Biochemist: The target is a DUF4145 domain-containing protein from Mesorhizobium: MFSDKYAGSFPIARAVRVTDSVIQNDLSLGGRSHLDQIRREANGCYDSGFYNACAMMCRRLVELLLIEAFQKGGHINAITAANGELRSFGDIIAATKSKQYVKLSRSAPSTLDKVKATGDAAAHHRYYNTSKRDIDDLNPNLRQLVAELAALAGL

The starting minibinder is: SDFDNLKEALEEFLKQMLGLKGKISDSTIDVIVYQAAIYFGGFSEKQQEILRKALKEALKKIKKGESIEEKAKILSEYLVETVKKLLKKSE

In silico complex, binder last:
């Protein structure tokens, strides 16, 4: 691991993005090994053609980051149900759209909806096969959303 | 049934994740718990932890020589049975 993804050989890279084809590796997620692992698995699934798994990993990453953003802003109670449990991702997105708790770019609410819909459809795999295009159509908005959420979460 | 649909969905997801790197990580376990929860309107944090622990125990019992397909089938069946038990207890 380590100091960077790069030991060398070509880019840069950075490289691009084949190993980070969906979520950028050069963005800090605060050293949180769980978040780093989800990102790594999302990108690896994409590179291997496992698009249902990729969609579910992306959806989960965004959910966790959004929860972190609410918590950092002091608003965890807005996404906690009466029984003390966190609310569903759909409810957390609705709280986000109220604009009372987190400030996101104008495109972020629609990106949240699309990430959730794509991941939930992939989770019901029996009737739905996520395509490469379904994932590709999430970006660049997904990368922007992940970066915004990480910043709001103080990561 | 929702249990049969969940079993098939879990089996496919597990094939993909086992195909990726041969092991099931804690992050993959987290996603499996989410996948099961969406079929049934969510699980409490206690139910999620029970399911997470059950999956980790099932992973310890998987034999080295089993194919990816056999592992995915065994794990998905075990997970669905665990979910059935969780839902009976919550009633």
């Amino acid at each position: 691991m380590f100091s960077d993804k790069y030991a060398g050989s070509f880019p840069i890279a950075r490289a691009v993005r084949v190993t980070d084809s969906v979520i950028q590796n050069d963005l800090s997620l605060g050293g949180r090994s769980h978040l780093d692992q989800i990102r790594r698995e999302a990108n690896g699934c994409y590179d291997s053609g496992f698009y249902n798994a990729c969609a579910m990993m992306c959806r989960r990453l965004v959910e966790l980051l959004l929860i972190e953003a609410f918590q950092k802003g002091g608003h965890i109670n807005a996404i906690t149900a009466a029984n003390g449990e966190l609310r569903s991702f759909g409810d957390i997105i609705a709280a986000t759209k109220s604009k009372q708790y987190v400030k996101l770019s104008r495109s972020a609410p629609s990106t949240l909806d699309k990430v959730k819909a794509t991941g939930d459809a992939a989770a019901h795999h029996r009737y739905y096969n996520t395509s490469k295009r379904d994932i590709d159509d999430l970006n660049p908005n997904l990368r922007q959303l992940v970066a915004e959420l990480a910043a709001l979460a103080g990561l | 049934s929702d249990f049969d649909n969940l079993k098939e969905a879990l089996e496919e997801f597990l094939k993909q994740m086992l195909g990726l790197k041969g092991k099931i990580s804690d992050s993959t376990i987290d996603v499996i718990v989410y996948q099961a929860a969406i079929y049934f309107g969510g699980f409490s944090e206690k139910q999620q932890e029970i399911l997470r622990k059950a999956l980790k125990e099932a992973l310890k019992k998987i034999k080295k020589g089993e194919s990816i397909e056999e592992k995915a089938k065994i794990l998905s069946e075990y997970l669905v049975e665990t979910v059935k038990k969780l839902l009976k207890k919550s009633e």

Structural biologist: All the structures and binding outcomes we discuss are computed predictions, not measurements.

Biochemist: The first round gives the binder tyrosine in place of Glu12, which has no steady contact, and glutamine in place of Leu20, which rests against target Glu41, Gly44, Cys45 and Phe50. Both sit in helix 1. Is that an improvement or a regression?

Structural biologist: A large predicted regression. The binder docks differently, with its Tyr12 against target Asp47 and Ser48 and its Gln20 disengaged. A polar amide probably suits leucine's largely nonpolar patch poorly, though either change could be responsible.

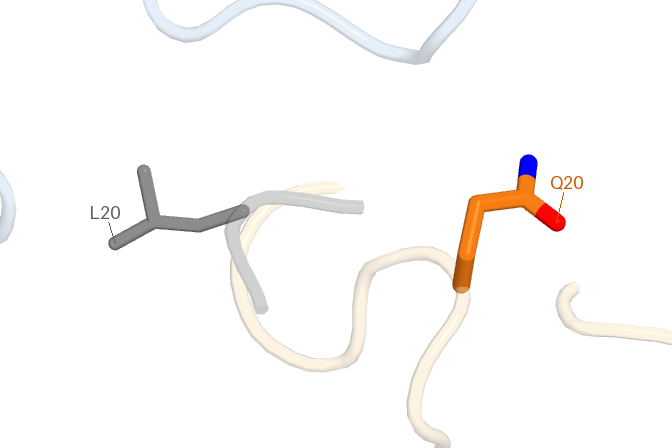
Glutamine (orange) in place of Leu20 (gray), with the old binder overlaid on the new pose and no target residue (blue elsewhere) near enough to draw. In every panel, a dashed line is a polar contact in that particular model; the discussion ignores those that don't recur across predictions.

Biochemist: Next, glutamate in place of Gln16 and aspartate in place of Tyr34, in helix 2. Gln16 touches target Phe50 and hydrogen-bonds to Ala53's backbone; Tyr34 touches target Met56 and bonds to Arg59, Asp120 and Gly119's backbone. Does this strengthen or weaken the complex?

Structural biologist: It weakens the predicted complex greatly, leaving no reliable pose. Both changes add negative charge, but without contacts I cannot separate their effects.

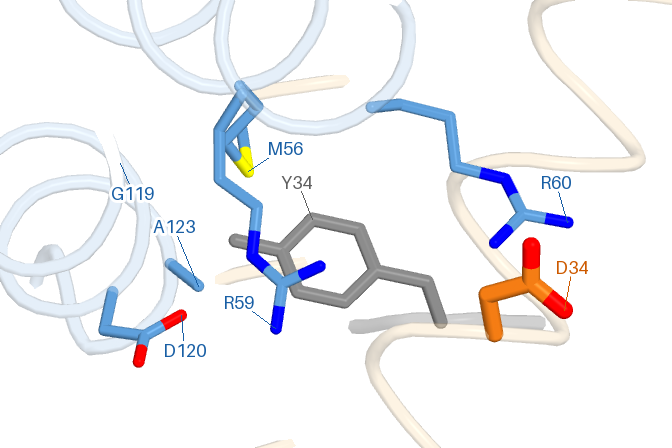
Aspartate in place of Tyr34, overlaid on the earlier pose near target Met56, Arg59 and Asp120.

Biochemist: Does isoleucine in place of the unengaged Glu12, with histidine in place of Tyr34 against target Met56 and Arg59, raise, lower or preserve binding?

Structural biologist: It lowers predicted binding sharply. Histidine is shorter than tyrosine and may not reach the same partners, but the docking is too uncertain to tell.

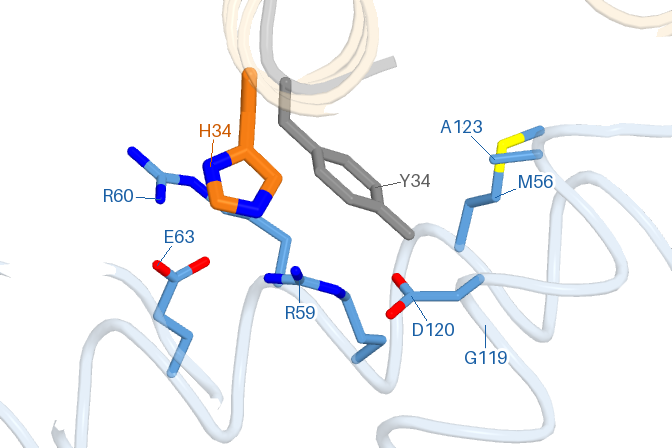
Histidine in place of Tyr34, overlaid on the earlier pose near target Met56, Arg59 and Arg60.

Biochemist: Now methionine in place of Leu20, beside target Phe50; tyrosine in place of Asp30, which bonds to target His34 and salt-bridges Arg60; and lysine in place of Glu45, in helix 3 against target Glu85. What is the net effect?

Structural biologist: A large loss in predicted binding. Met20 loses target Glu41, Tyr30 trades the salt bridge for hydrogen bonds to target Arg60 and Glu63, and Lys45 stays against target Glu85 without forming a bridge. Binder Glu8 also releases target Arg126, so lost charge pairs may contribute.

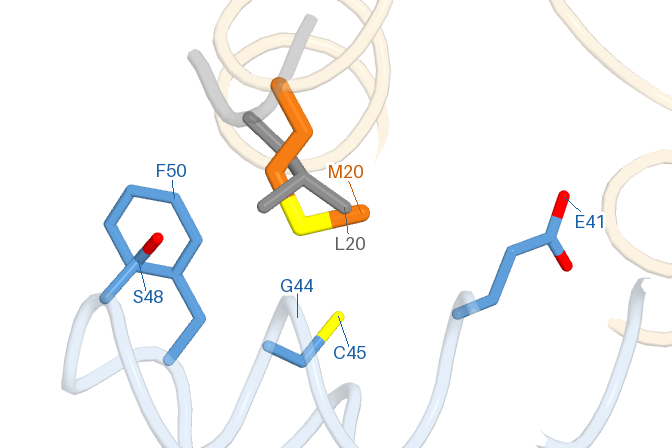
Methionine in place of Leu20, with target Glu41, Gly44, Cys45 and Phe50.

Biochemist: Take alanine in place of Glu8, which salt-bridges target Arg126, and phenylalanine in place of Leu20, against target Gly44 and Cys45. Does the modelled complex tighten or loosen?

Structural biologist: It loosens greatly, with no dependable placement. Alanine cannot pair with arginine, and a rigid ring may fit leucine's site badly, but both explanations are inferences.

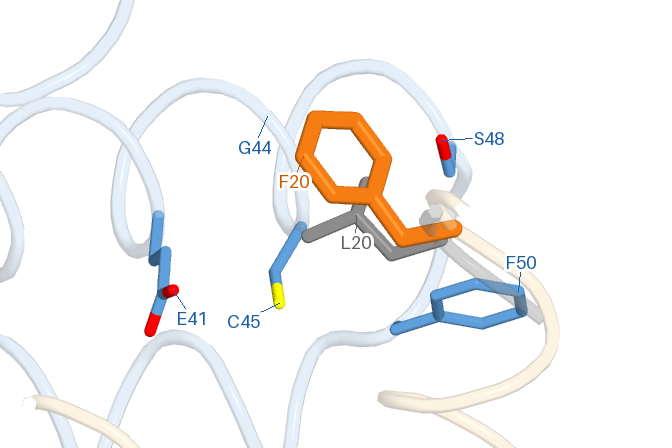
Phenylalanine in place of Leu20, overlaid on the earlier pose near target Gly44, Cys45 and Phe50.

Biochemist: What about glutamine in place of the free Glu12, and histidine in place of Ile38, which lies against target Asp120 and His124? Improvement or regression?

Structural biologist: A predicted regression. Gln12 reaches target His125, but His38 leaves isoleucine's partners and only grazes target Ser88. Lost packing along binder helix 2 may outweigh the new contact.

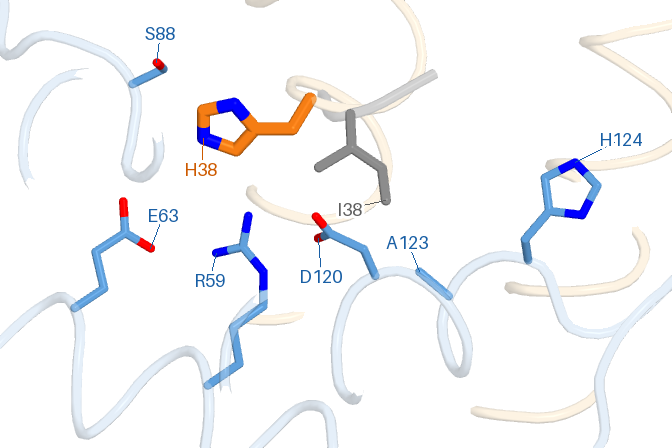
Histidine in place of Ile38, with target Ser88, Asp120 and His124.

Biochemist: Then comes serine in place of Glu45, next to target Glu85, and valine in place of Ile62, a loop residue without steady contact. Stronger or weaker?

Structural biologist: Stronger in the prediction, so this becomes the current lead. Ser45 keeps the backbone hydrogen bond to target Glu85 and adds another through its side chain. Replacing repulsion between two acids with a hydroxyl's bond is the likely benefit, although Val62, still unengaged, could contribute.

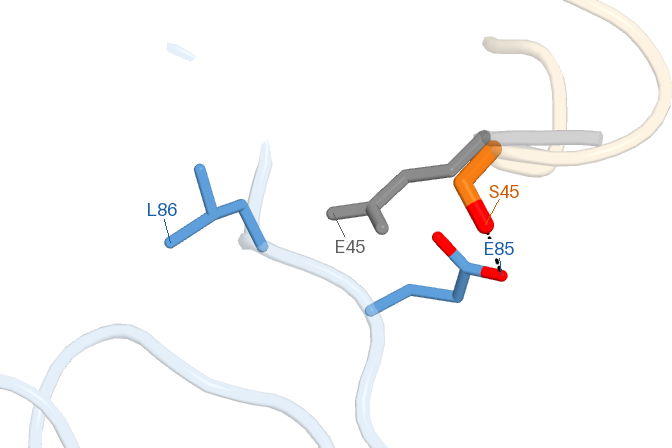
Serine in place of Glu45, with target Glu85 and Leu86.

Biochemist: That lead receives serine in place of Ala9, which brushes target Ala123 and His124; leucine in place of the free Glu12; and tryptophan in place of Tyr39, which bonds to both those target residues' backbones. Does binding rise, fall or hold?

Structural biologist: Predicted binding falls steeply, and the pose changes. Ser9 has no steady partner, Leu12 skims target Phe50, and Trp39's backbone bonds to target Arg126. These contacts do not single out a cause.

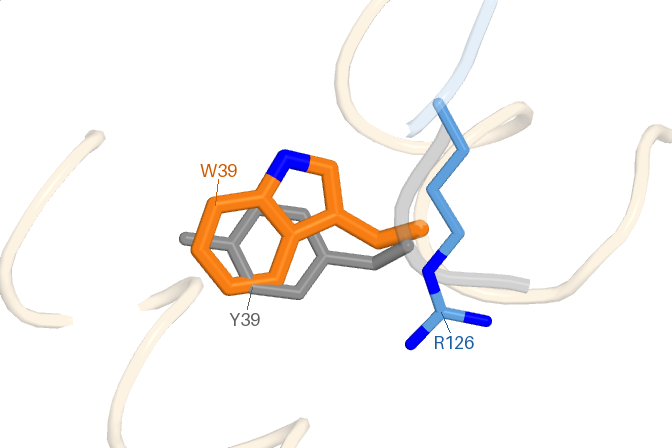
Tryptophan in place of Tyr39 near target Arg126, with the old binder overlaid on the new pose.

Biochemist: Consider glutamine in place of Glu8, partner of target Arg126; tyrosine in place of loop residue Ser25, bonded to target Glu41; and tryptophan in place of Gln35, against target Met56 and Ala123. The net effect?

Structural biologist: A large predicted loss. Trp35 keeps its partners, but Gln8 disengages and Tyr25 exchanges its hydrogen bond for contact with target Gln37. The pose shifts, separating binder Gln16 from target Ala53. Added bulk and lost polar bonds may together unseat helix 1.

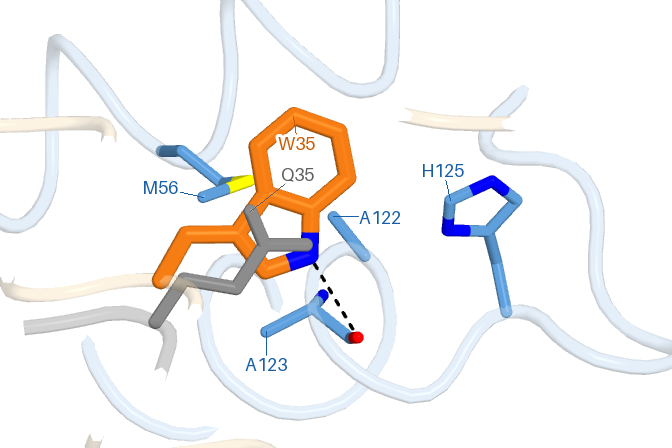
Tryptophan in place of Gln35, with target Met56 and Ala123.

Biochemist: In helix 1, does aspartate in place of Asn5, with serine in place of Ala9, tighten or loosen the model? Asn5 only grazes target Arg126, and Ala9 target Ala123 and His124.

Structural biologist: Neither, so the current lead stays. Asp5 salt-bridges target Arg126, and Ser9 bonds to the backbones of target Ala123 and His125. Perhaps these bonds merely repay the cost of shedding water.

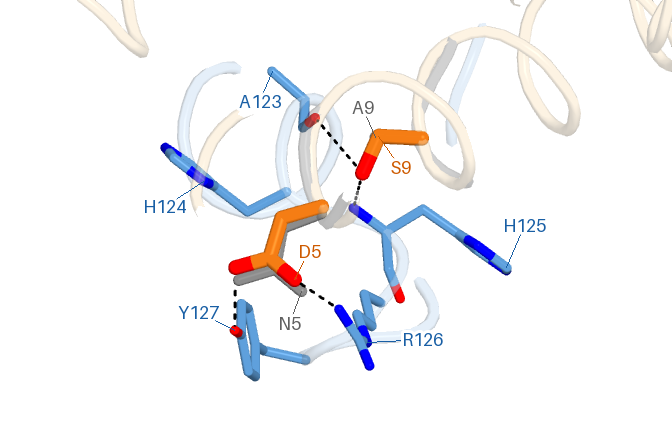
Serine in place of Ala9 and aspartate in place of Asn5, with target Ala123, His125 and Arg126.

Biochemist: Next are leucine in place of Gln16, bonded to target Ala53; arginine in place of Tyr34, against target Met56, Arg59 and Arg60; and proline in place of Ser44, which brushes target Glu85. Improvement or regression?

Structural biologist: A large predicted regression. The binder slides, putting its Leu16 against target Gly44, Cys45, Ser48 and Phe50. Arg34 makes only glancing contacts and Pro44 no steady ones. Leucine cannot supply glutamine's hydrogen bond and may favor a different register, though three changes share the result.

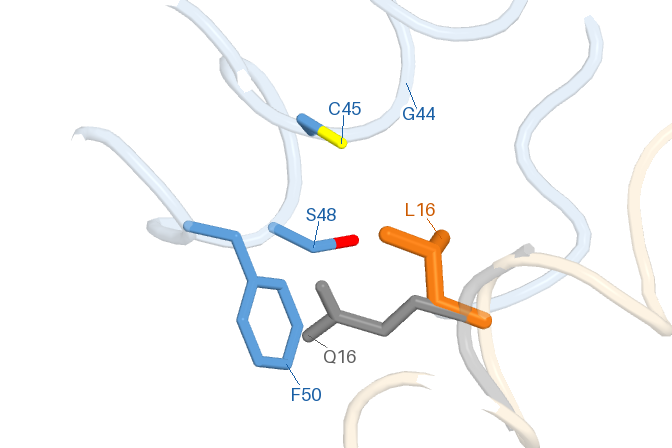
Leucine in place of Gln16 near target Gly44, Cys45, Ser48 and Phe50, with the old binder overlaid on the new pose.

Biochemist: In helix 4, valine in place of Leu86 and isoleucine in place of Leu87 alter residues with no steady target contact. Do they strengthen or weaken the complex?

Structural biologist: They do neither in the prediction and are not kept. Binder Tyr34 gains a bond to target Gly119's backbone, but both new residues remain off the interface, where similar hydrophobic side chains are probably interchangeable.

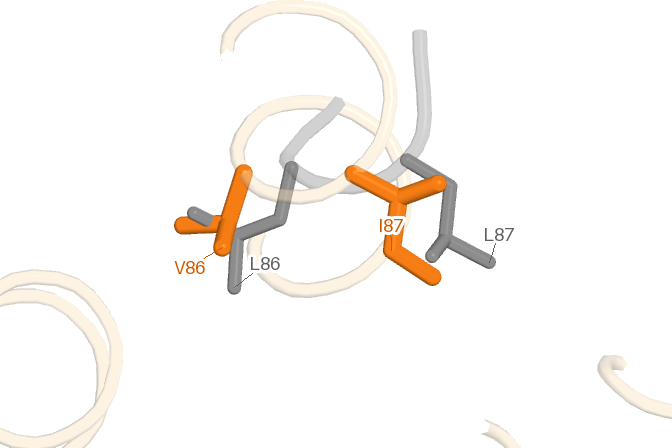
Valine in place of Leu86 and isoleucine in place of Leu87, with no target residue near enough to draw.

Biochemist: Now aspartate in place of Asn5, lightly touching target Arg126, comes with leucine in place of the free Glu12. Is binding raised, lowered or preserved?

Structural biologist: Predicted binding is preserved, and the current lead stands. Asp5 again bridges to target Arg126, while Leu12 meets target Asn52. These contacts may be too peripheral to matter much.

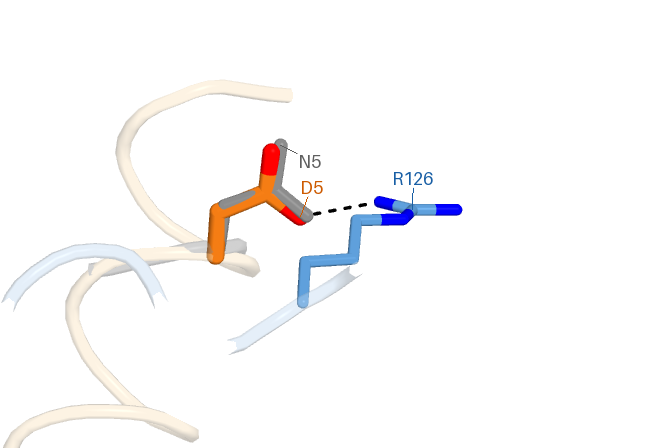
Aspartate in place of Asn5, with target Arg126.

Biochemist: What is the net effect of proline in place of Glu8, paired with target Arg126, and arginine in place of Tyr34, against target Met56, Arg59 and Arg60?

Structural biologist: A loss in predicted binding. Pro8 touches target Arg126 without the salt bridge. Arg34 pairs with target Glu63 but sits near the target's positive Arg60. That repulsion, the missing bridge and proline's tendency to disturb helices could all contribute.

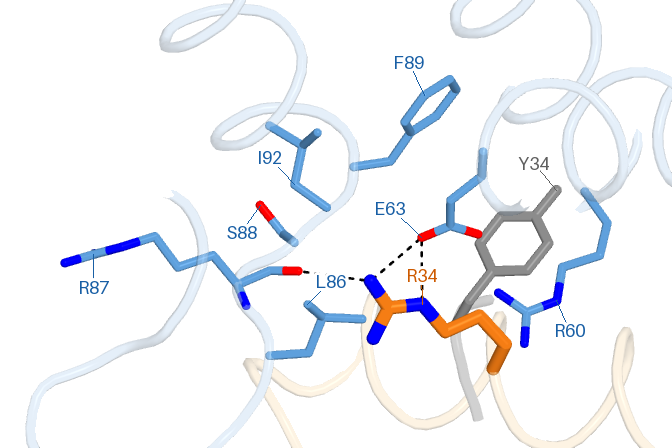
Arginine in place of Tyr34, with target Arg60, Glu63 and Arg87.

Biochemist: Take proline in place of Ser27, bonded to target His34 and Gln37; asparagine in place of Tyr39, bonded to target Ala123 and His124; and glutamate in place of Ser44, grazing target Glu85. Tighter or looser?

Structural biologist: Looser in the model. Pro27 rests against target His34, Gln37 and Ile38 without hydrogen bonds, Asn39 bonds only to target His124, and Glu44 still just grazes target Glu85. Losing polar anchors at both ends of binder helix 2 is a plausible cause.

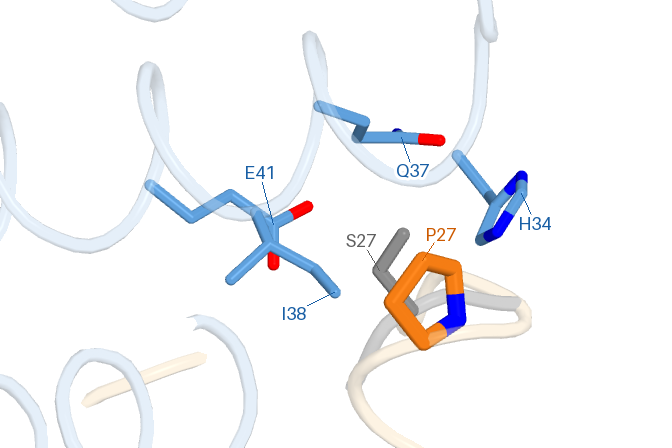
Proline in place of Ser27, with target His34, Gln37 and Ile38.

Biochemist: Here we have aspartate in place of Asn5, grazing target Arg126; alanine in place of Ile32, without steady contact; and aspartate in place of Tyr34, against target Met56, Arg59 and Arg60. Improvement or regression?

Structural biologist: A predicted improvement, and all three enter the current lead. Asp5 bridges to target Arg126 and bonds to Tyr127. Binder Asp34 bridges to target Arg59, despite the target's nearby Glu63. Pairing acids with arginines probably helps, but no change is isolated. Asp34 also appears in the second round's large loss, so its context seems to matter.

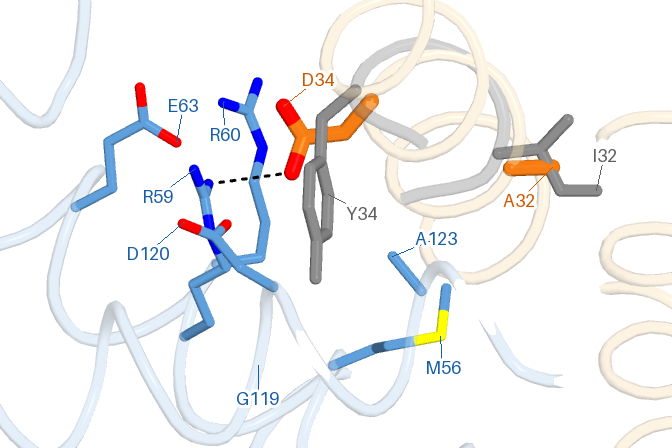
Aspartate in place of Tyr34 and alanine in place of Ile32, with target Arg59, Arg60 and Glu63.

Biochemist: On that lead, does serine in place of Ala9, brushing target Ala123 and His125, with tryptophan in place of Tyr39, against target His124, strengthen or weaken the complex?

Structural biologist: Neither, as modelled, so they are not carried forward. Ser9 bonds to the backbones of target His125 and Arg126; Trp39 keeps target His124 and bonds to Ala123's backbone. Their earlier loss alongside binder Leu12 apparently depends on the surrounding sequence.

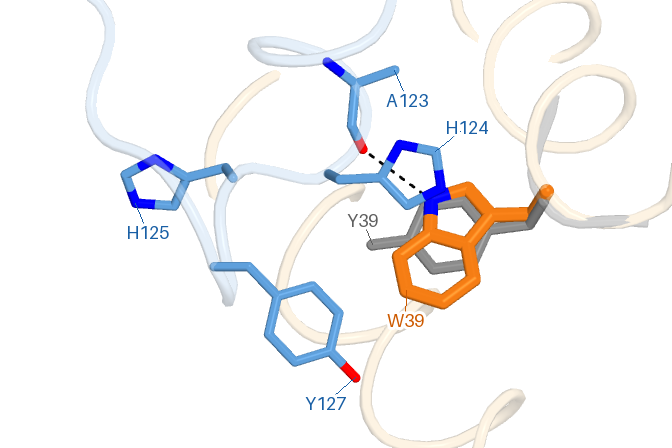
Tryptophan in place of Tyr39, with target Ala123 and His124.

Biochemist: And alanine in place of Glu12, now touching target His125, with phenylalanine in place of Tyr39, against target His124? Does binding rise, fall or hold?

Structural biologist: Predicted binding holds, and the current lead stays. Both residues keep their partners, suggesting that neither the acid nor the hydroxyl is essential here.

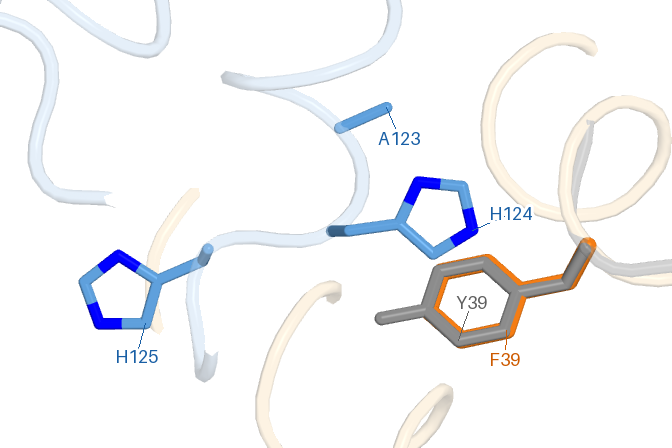
Phenylalanine in place of Tyr39, with target Ala123, His124 and His125.

Biochemist: Which design comes out best overall?

Structural biologist: The predictions favor the one carrying Asp5, Ala32, Asp34, Ser45 and Val62, whose interface is modelled with confidence: SDFDDLKEALEEFLKQMLGLKGKISDSTIDVAVDQAAIYFGGFSSKQQEILRKALKEALKKVKKGESIEEKAKILSEYLVETVKKLLKKSE

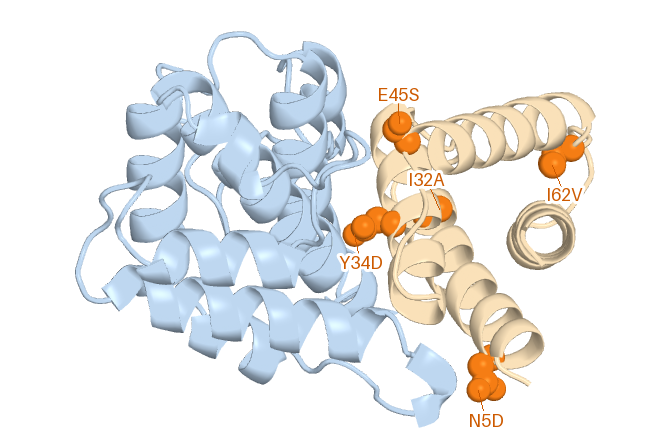
The whole final complex, target pale blue and binder pale orange, with side chains that differ from the start as orange spheres.

Biochemist: So what does this target want from a binder?

Structural biologist: The predictions favor a hydrophobic center, with binder Phe13, Met17, Leu20 and Val31 covering target Cys45, Phe50, Ala53, Met56 and Met57. Of those binder residues only Leu20 is varied, and every design replacing it fares far worse, always alongside other changes.

Around that center they favor acids at binder positions 5, 8, 30 and 34, facing target Arg126, Arg60 and Arg59, and a small neutral hydroxyl at 45 beside target Glu85. Binder Lys21 pairs with target Glu41, while binder Gln16, Ser25, Ser27, Thr28 and Gln35 supply hydrogen bonds. Binder position 38 appears to prefer a nonpolar side chain, and 39 accepts several aromatic rings in the final design.

With the caution that the changes come in groups, the predictions argue against removing the binder's acids at 8 and 30, replacing its Gln16 or Leu20, putting arginine at 34, or introducing proline into the contacting helices. They also suggest that extra bonds at the rim do not by themselves ensure a gain.